# Side-chain changes in a minibinder against a cyanobacterial WD40 domain protein

The target was the Anaphase-promoting complex subunit 4 WD40 domain-containing protein from unclassified Cyanobacteriota, possibly a single domain of it.

Target sequence: MHGLAISLDDRLVASASHDDTLRWWDLATGQELGCWRHPDGQWLRGVTIDPNGEILAITSYSPQVEVWAVQANQCRHQLVGHSRDIWQVFISPDRQYLATASQDDEIRLWQLDRGSCQQILRPDRPYEGVNIRGATGLSGPETTMLRSLGAMVSY

Starting binder sequence: PRYTKEEIEEIKEGMYAEQRKFTKRARDLLLERVKEGESREEAFISFVIKVVRFNKEMQKEIDEVENQ

Predicted structure:
Amino acid sequence: MHGLAISLDDRLVASASHDDTLRWWDLATGQELGCWRHPDGQWLRGVTIDPNGEILAITSYSPQVEVWAVQANQCRHQLVGHSRDIWQVFISPDRQYLATASQDDEIRLWQLDRGSCQQILRPDRPYEGVNIRGATGLSGPETTMLRSLGAMVSY
Amino acid sequence: PRYTKEEIEEIKEGMYAEQRKFTKRARDLLLERVKEGESREEAFISFVIKVVRFNKEMQKEIDEVENQ
């Protein structure tokens, strides 16, 4: 399965190829801007690229995230802390933070330049001292849309 | 069995498309909040939580379809 990621500013698209390379393109022009291959040839599960095409966040079939400096072809950080597979990675638009979501039900916020975990979030954990009502991520219309998609495809 | 293999792939592609749409809307909100002067860290955390929750619910629907 090919991995496809679009940068948060919609300027870049990155894709993993079956030849174990990552390529990224300018989304507006379609021009290929770069190509990267993991030195160990590991099978990549996911990729995220920053808006400037300088940093890759890479996941595999382990609970760790590798942060790579593209031009130096150098792994800058291994983000260790999750106990289960990572299924989403985000790089903030200002490139100060990286967020990782794991099957361990934690979201970890990392300071990108240091590779250190700054905060651990458990968004499904109810607690009276923490109000996450406005941060649930799903509204009534969005939940209805998901159910409508199921009904439409069951045709 | 409720679905053919072809129908399952259509369902999955539609759900992935909805994930991309939702992520784009959440990203637009994140950028607008930052332009309006809100904390970049707070806006980013809110964005991540929203997208993670939406994608978890979509993945549950995808898994149910695949497991018929």

All structures and binding effects described here were computed rather than measured, and should be read as predictions.

Trial 1. Given F47Y in the starting binder, the model expected binding to be essentially unaltered. On the binder's second helix, tyrosine lay against target L8 and F90, as phenylalanine had. The shared aromatic ring apparently did the work, with no evident benefit from the hydroxyl. The starting design remained the current lead.

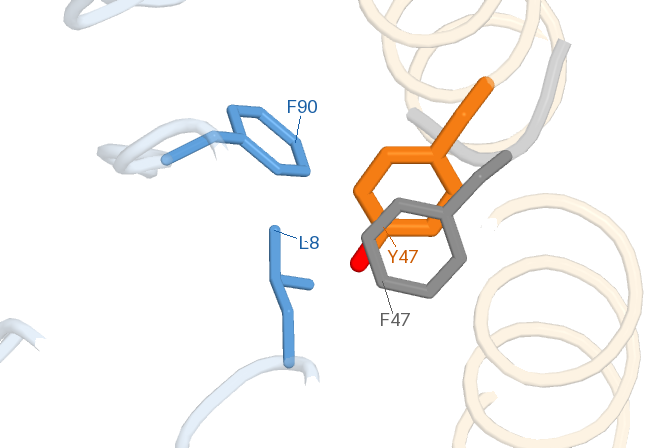
F47Y beside target L8 and F90, with the old side chain in gray, the new one in orange and target residues in blue. Each close-up shows one of several predicted models, with close polar atoms joined by dashes; some don't hold up in repeat predictions, and the text doesn't count them.

Trial 2. With T23E included, the binder was predicted to outbind the current lead. Threonine, on the first helix, had made no lasting contact, and the longer glutamate only grazed target Q88. The binder also shifted, bringing its R27 against target I6 and its F44 against target L8, although its D28 came near the like-charged target D10. The gain may have owed more to this repositioning than to glutamate's own contact. T23E was carried forward.

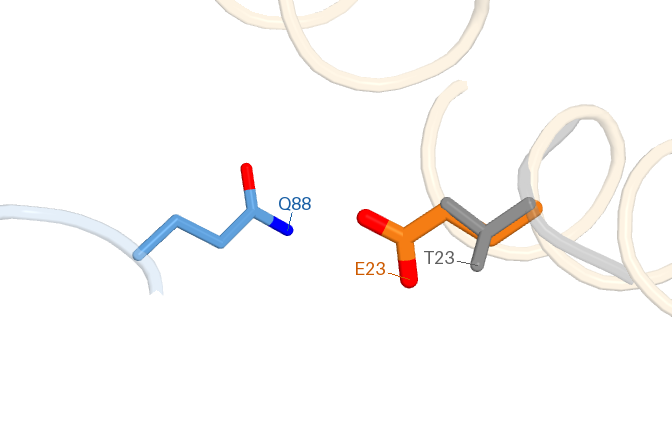
T23E near target Q88, with the old binder overlaid on the new pose.

Trial 3. When L30F was introduced into the current lead, predicted binding declined. Leucine, on the first helix, had rested on target P93, and phenylalanine reached L8 as well. However, the binder moved, losing the salt bridge from its K24 to target D10 and the packing of its R40 on target D94. The larger ring seemed to cost more elsewhere than it gained locally, and leucine was retained.

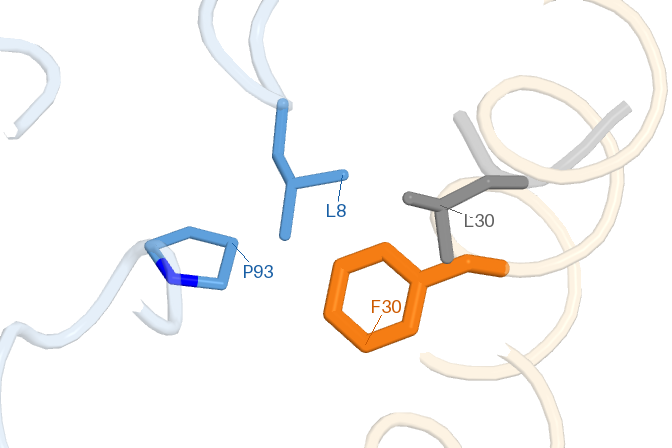
L30F with target L8 and P93.

Trial 4. The K56N form of the binder was modelled as gripping the target about as tightly as the current lead. Lysine, on the second helix, had formed salt bridges with target D105 and D124, whereas asparagine merely brushed W87, Q88 and P123. Binder V52 also lost contact with target W87. The charge pairs evidently added little, perhaps because water competed for them. The change was not adopted.

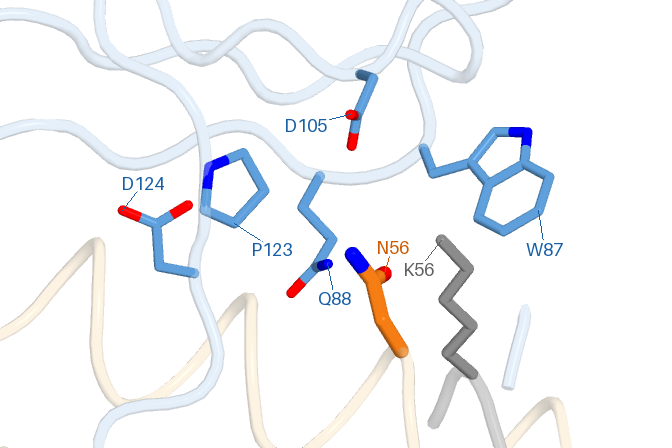
K56N among target W87, Q88, D105, P123 and D124.

Trial 5. In the F22H variant, predicted recognition of the target was intact. Phenylalanine, on the first helix, had touched target L149, but the more polar histidine found no stable partner. Binder L31 meanwhile reached target L8. Either the old contact mattered little or the new one offset its loss. F22 stayed.

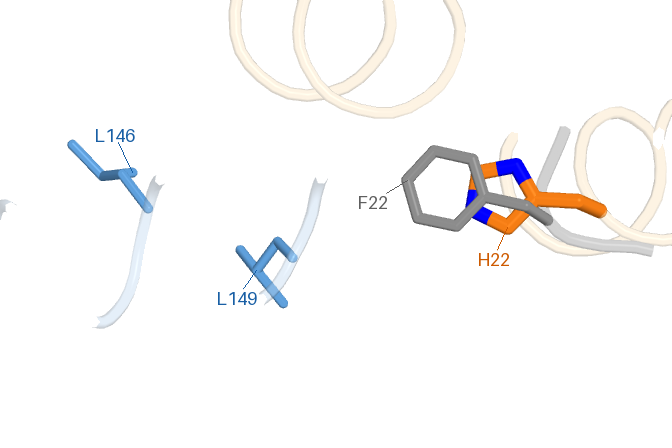
F22H near target L146 and L149.

Trial 6. Given L30T, the model expected diminished binding. The shorter, more polar threonine lost leucine's contact with target P93, and binder R27 slipped off target I6. Together with L30F, this suggested that the position needed a nonpolar side chain long enough to reach the proline, yet small enough to leave neighboring contacts undisturbed. Leucine was again retained.

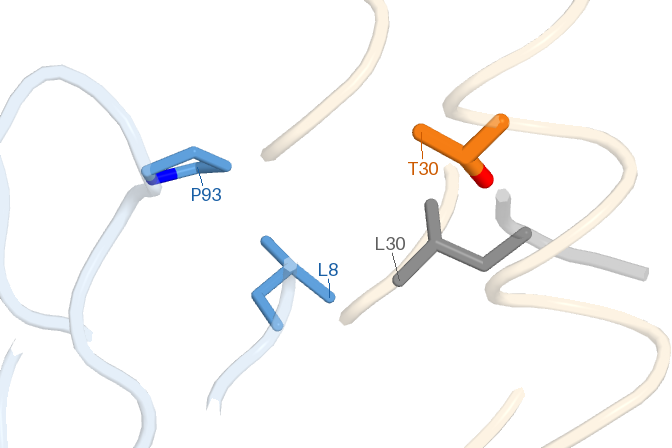
L30T beside target L8 and P93.

Trial 7. With E61T included, the binder was predicted to track the current lead closely. Neither side chain at this site, late in the second helix, engaged the target consistently, which probably explained the tolerance. Binder R27 again left target I6, so that loss alone was unlikely to account for the previous trial's decline. The change was set aside.

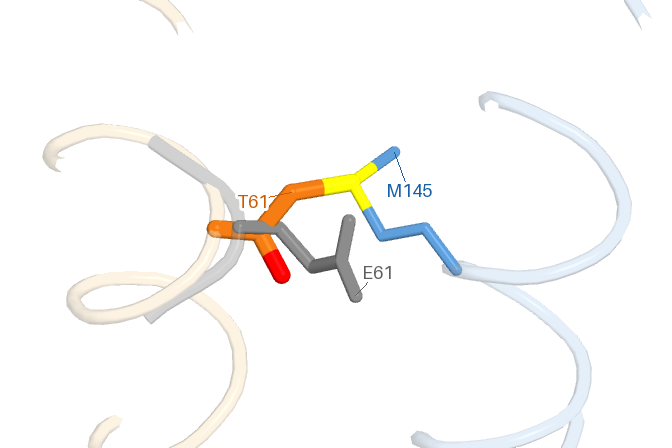
E61T and target M145, with the old binder overlaid on the new pose.

Trial 8. When K56Y was introduced, predicted binding held steady. Tyrosine exchanged lysine's salt bridges to target D105 and D124 for packing against the rings of W87 and Y127, while binder E41 gained a hydrogen bond to target Q118. Charged, small polar and aromatic side chains had now fared alike here, suggesting a permissive position. Lysine remained.

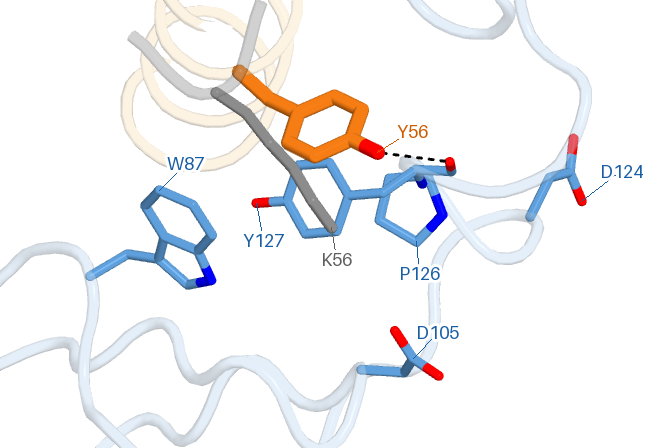
K56Y among target W87, D105, D124, P126 and Y127.

Trial 9. The R27Y form was predicted to grip the target more tightly. Arginine, on the first helix, had lain against target I6 and L8 and paired with D10. Tyrosine instead packed on L8 and P93, nonpolar surfaces well suited to a ring. As the binder shifted, its R20 took over arginine's former role, touching target I6, forming a salt bridge with D10 and hydrogen bonding to the S7 backbone.

Binder D28 also moved away from target D10, easing a likely repulsion. These gains apparently outweighed the lost packing of binder R40 on target D94 and binder F44 on target L8. R27Y joined T23E in the current lead.

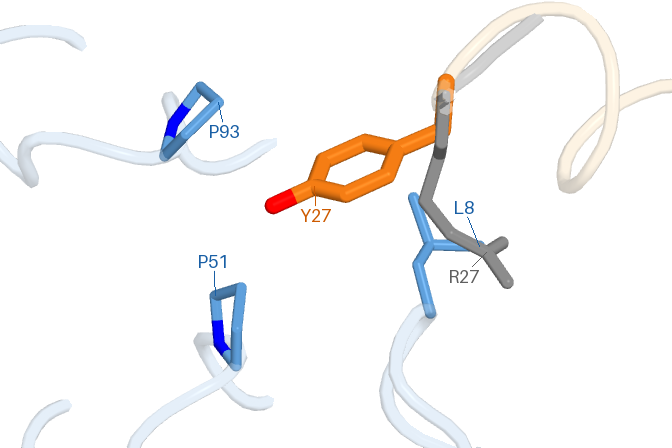
R27Y with target L8, P51 and P93, the old binder overlaid on the new pose.

Trial 10. In the Y27F variant, predicted recognition was poorer. Phenylalanine kept the contacts with target L8 and P93 and added P51, but binder R20 lost its hold on target I6, S7 and D10. Tyrosine's hydroxyl may have favored the pose that let R20 engage, although no hydrogen bond from it was evident. Y27 was kept.

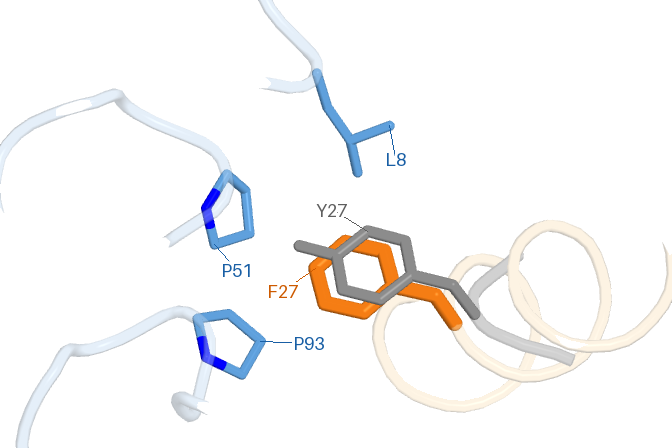
Y27F with target L8, P51 and P93.

Trial 11. Given R40M, the model expected improved binding. Arginine, on the second helix, had formed a salt bridge with target D94. Methionine settled against S92, P93, D94 and Y97, while binder F22 lost a contact with target L138. A flexible, nonpolar side chain covering this loop and the adjacent aromatic ring seemed to be worth more than the charge pair. R40M was carried forward.

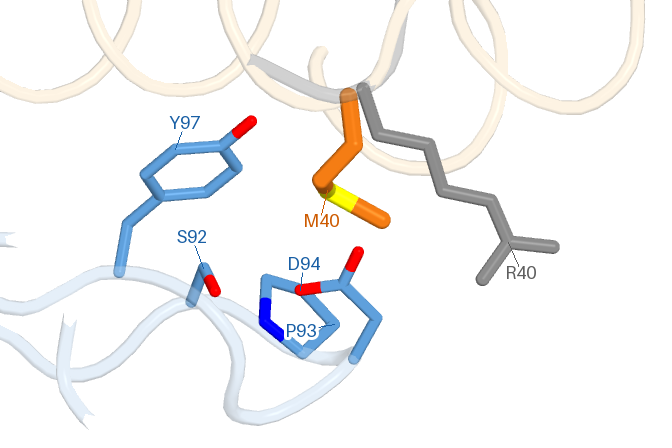
R40M against target S92, P93, D94 and Y97, with the old binder overlaid on the new pose.

Trial 12. With V48F included, the binder was expected to perform much like the current lead. Valine, midway along the second helix, had packed on target F90, A99 and I107. Phenylalanine extended this to Q88, V89, T100 and A101, and binder E41 gained a hydrogen bond to target Q119, but binder V52 lost target F90. The ring may have gained surface partly at its neighbor's expense. Valine stayed.

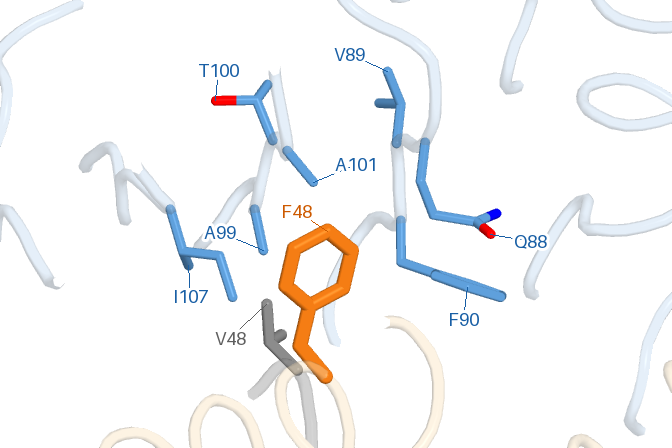
V48F among target Q88, V89, F90, A99, T100, A101 and I107.

Trial 13. When E61I was introduced, predicted binding showed no clear change. Glutamate had lacked a steady partner, and isoleucine only skimmed target V153, which binder V65 now also touched. As with E61T, the position appeared too peripheral to matter, and the change was dropped.

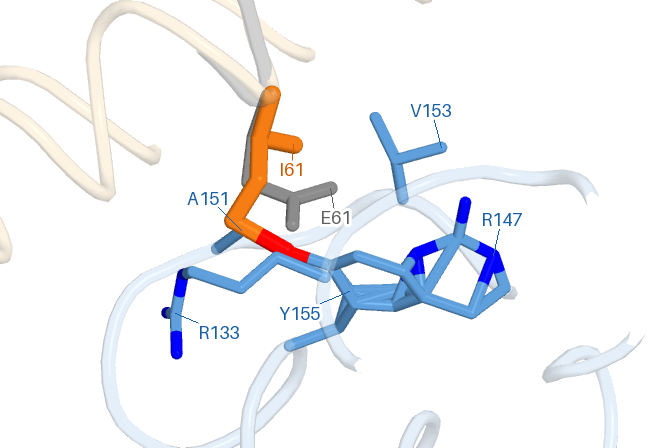
E61I near target R133, R147, A151, V153 and Y155, with the old binder overlaid on the new pose.

Trial 14. The Y3F form was computed to hold the target about as tightly as the current lead. Neither ring, in the binder's N-terminal loop, made lasting contact, so removing the hydroxyl probably cost nothing at the interface. A new hydrogen bond from binder Q19 to target R147 brought no clear benefit. Y3 remained.

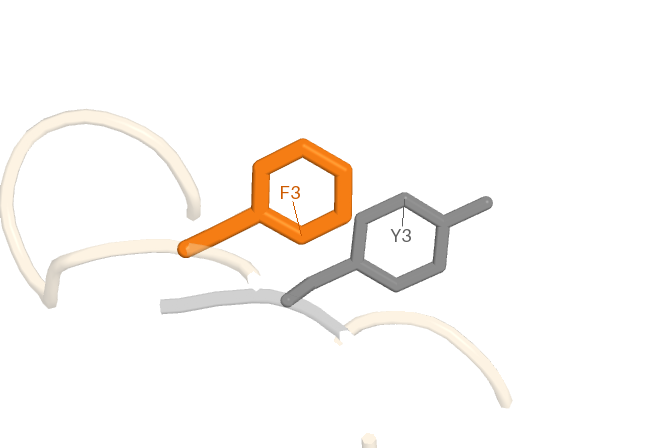
Y3F, with no target residue close enough to be drawn.

Trial 15. In the G14L variant, predicted recognition was preserved. Leucine generally favors a helix more than glycine does, but neither engaged the target from this site on the first helix. Binder I45 lost contact with target L121 without an apparent penalty. The change was not kept.

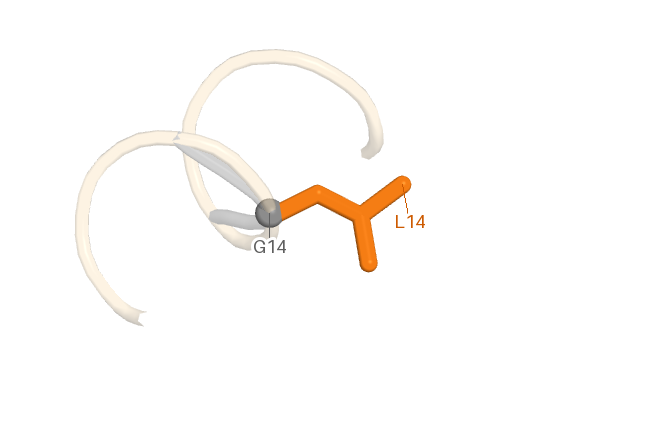
G14L, with the old binder overlaid on the new pose and no target residue close enough to be drawn.

Trial 16. Given E57A, the model expected largely unaltered binding. Glutamate, on the second helix, had only brushed target Y127, so shortening it to alanine presumably sacrificed little. Elsewhere, binder Y16 met target T143 and binder Q19 hydrogen bonded to target R147, while binder I45 left target L121. The current lead stood.

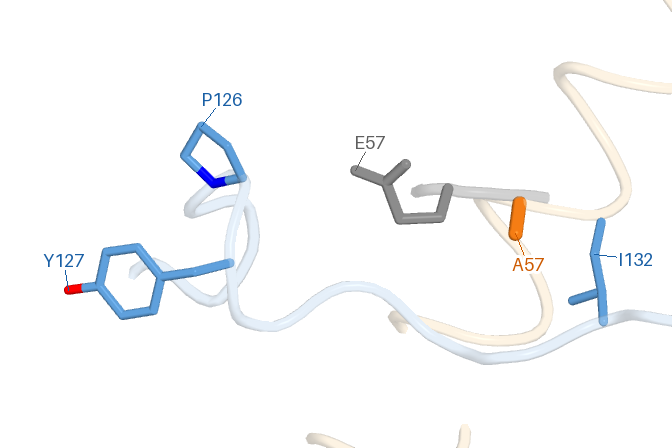
E57A near target P126, Y127 and I132.

Trial 17. With E41R included, the binder was predicted to stay level with the current lead. Both side chains packed from the second helix onto target Y97 and L109, and the hydrogen bond moved from target Q118 to Q119. Binder F47 also touched target L8. A long side chain with a polar tip seemed to suffice whatever its charge. Glutamate was retained.

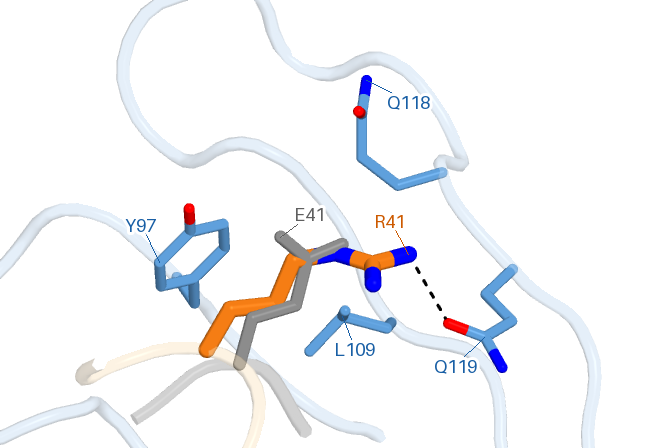
E41R with target Y97, L109, Q118 and Q119.

Trial 18. When F44L was introduced, predicted binding weakened. Phenylalanine, on the second helix, had nestled among target F90, I91, S92, Y97, L98, A99 and L109. Leucine no longer reached F90, I91 or L98, and binder V52 also lost target F90. The smaller side chain probably underfilled this largely hydrophobic site, and F44 was kept.

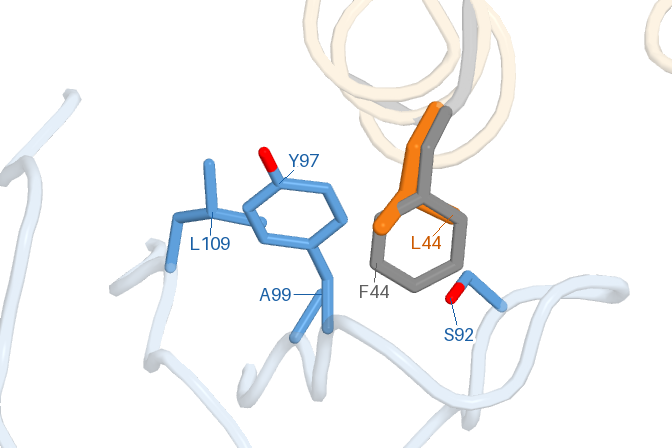
F44L with target S92, Y97, A99 and L109, the old binder overlaid on the new pose.

The best design overall carried T23E+R27Y+R40M. It was predicted to bind far better than the starting design, with a confidently modelled interface.

Final binder sequence: PRYTKEEIEEIKEGMYAEQRKFEKRAYDLLLERVKEGESMEEAFISFVIKVVRFNKEMQKEIDEVENQ

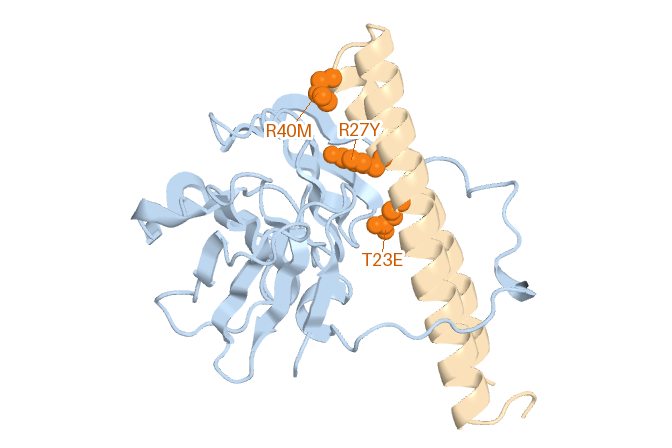
The final complex, with the target in pale blue, the binder in pale orange and side chains that differ from the start as orange spheres.

The predictions favored a binder whose second helix covered the target's hydrophobic strands around F90, A99, I107 and L109. Binder F44 anchored this patch and preferred its aromatic ring to leucine, while I45, F47, V48, V51 and V52 supplied the surrounding nonpolar contacts. At one edge, binder position 40 did better with methionine than arginine against the target's S92–D94 loop and Y97. At the other, binder N55 lay on target W87 and hydrogen bonded to Q88, and binder R53 paired with target D124.

On the first helix, the predictions favored tyrosine at position 27 against target L8 and P93, leucine at position 30 against P93, and glutamate at position 23, which in the final model touched L8 and hydrogen bonded to Q88. Binder R20 and K24 supplied positive charge for target D10.

The changes to avoid were shrinking binder F44, removing the hydroxyl of Y27, and replacing L30 with a bulky ring or a short polar side chain. Binder positions 41, 47, 48 and 56 accepted the alternatives tried without predicted gain, as did the peripheral positions 3, 14, 22, 57 and 61. Added local contact did not by itself improve predicted binding, particularly when neighboring contacts were lost in exchange.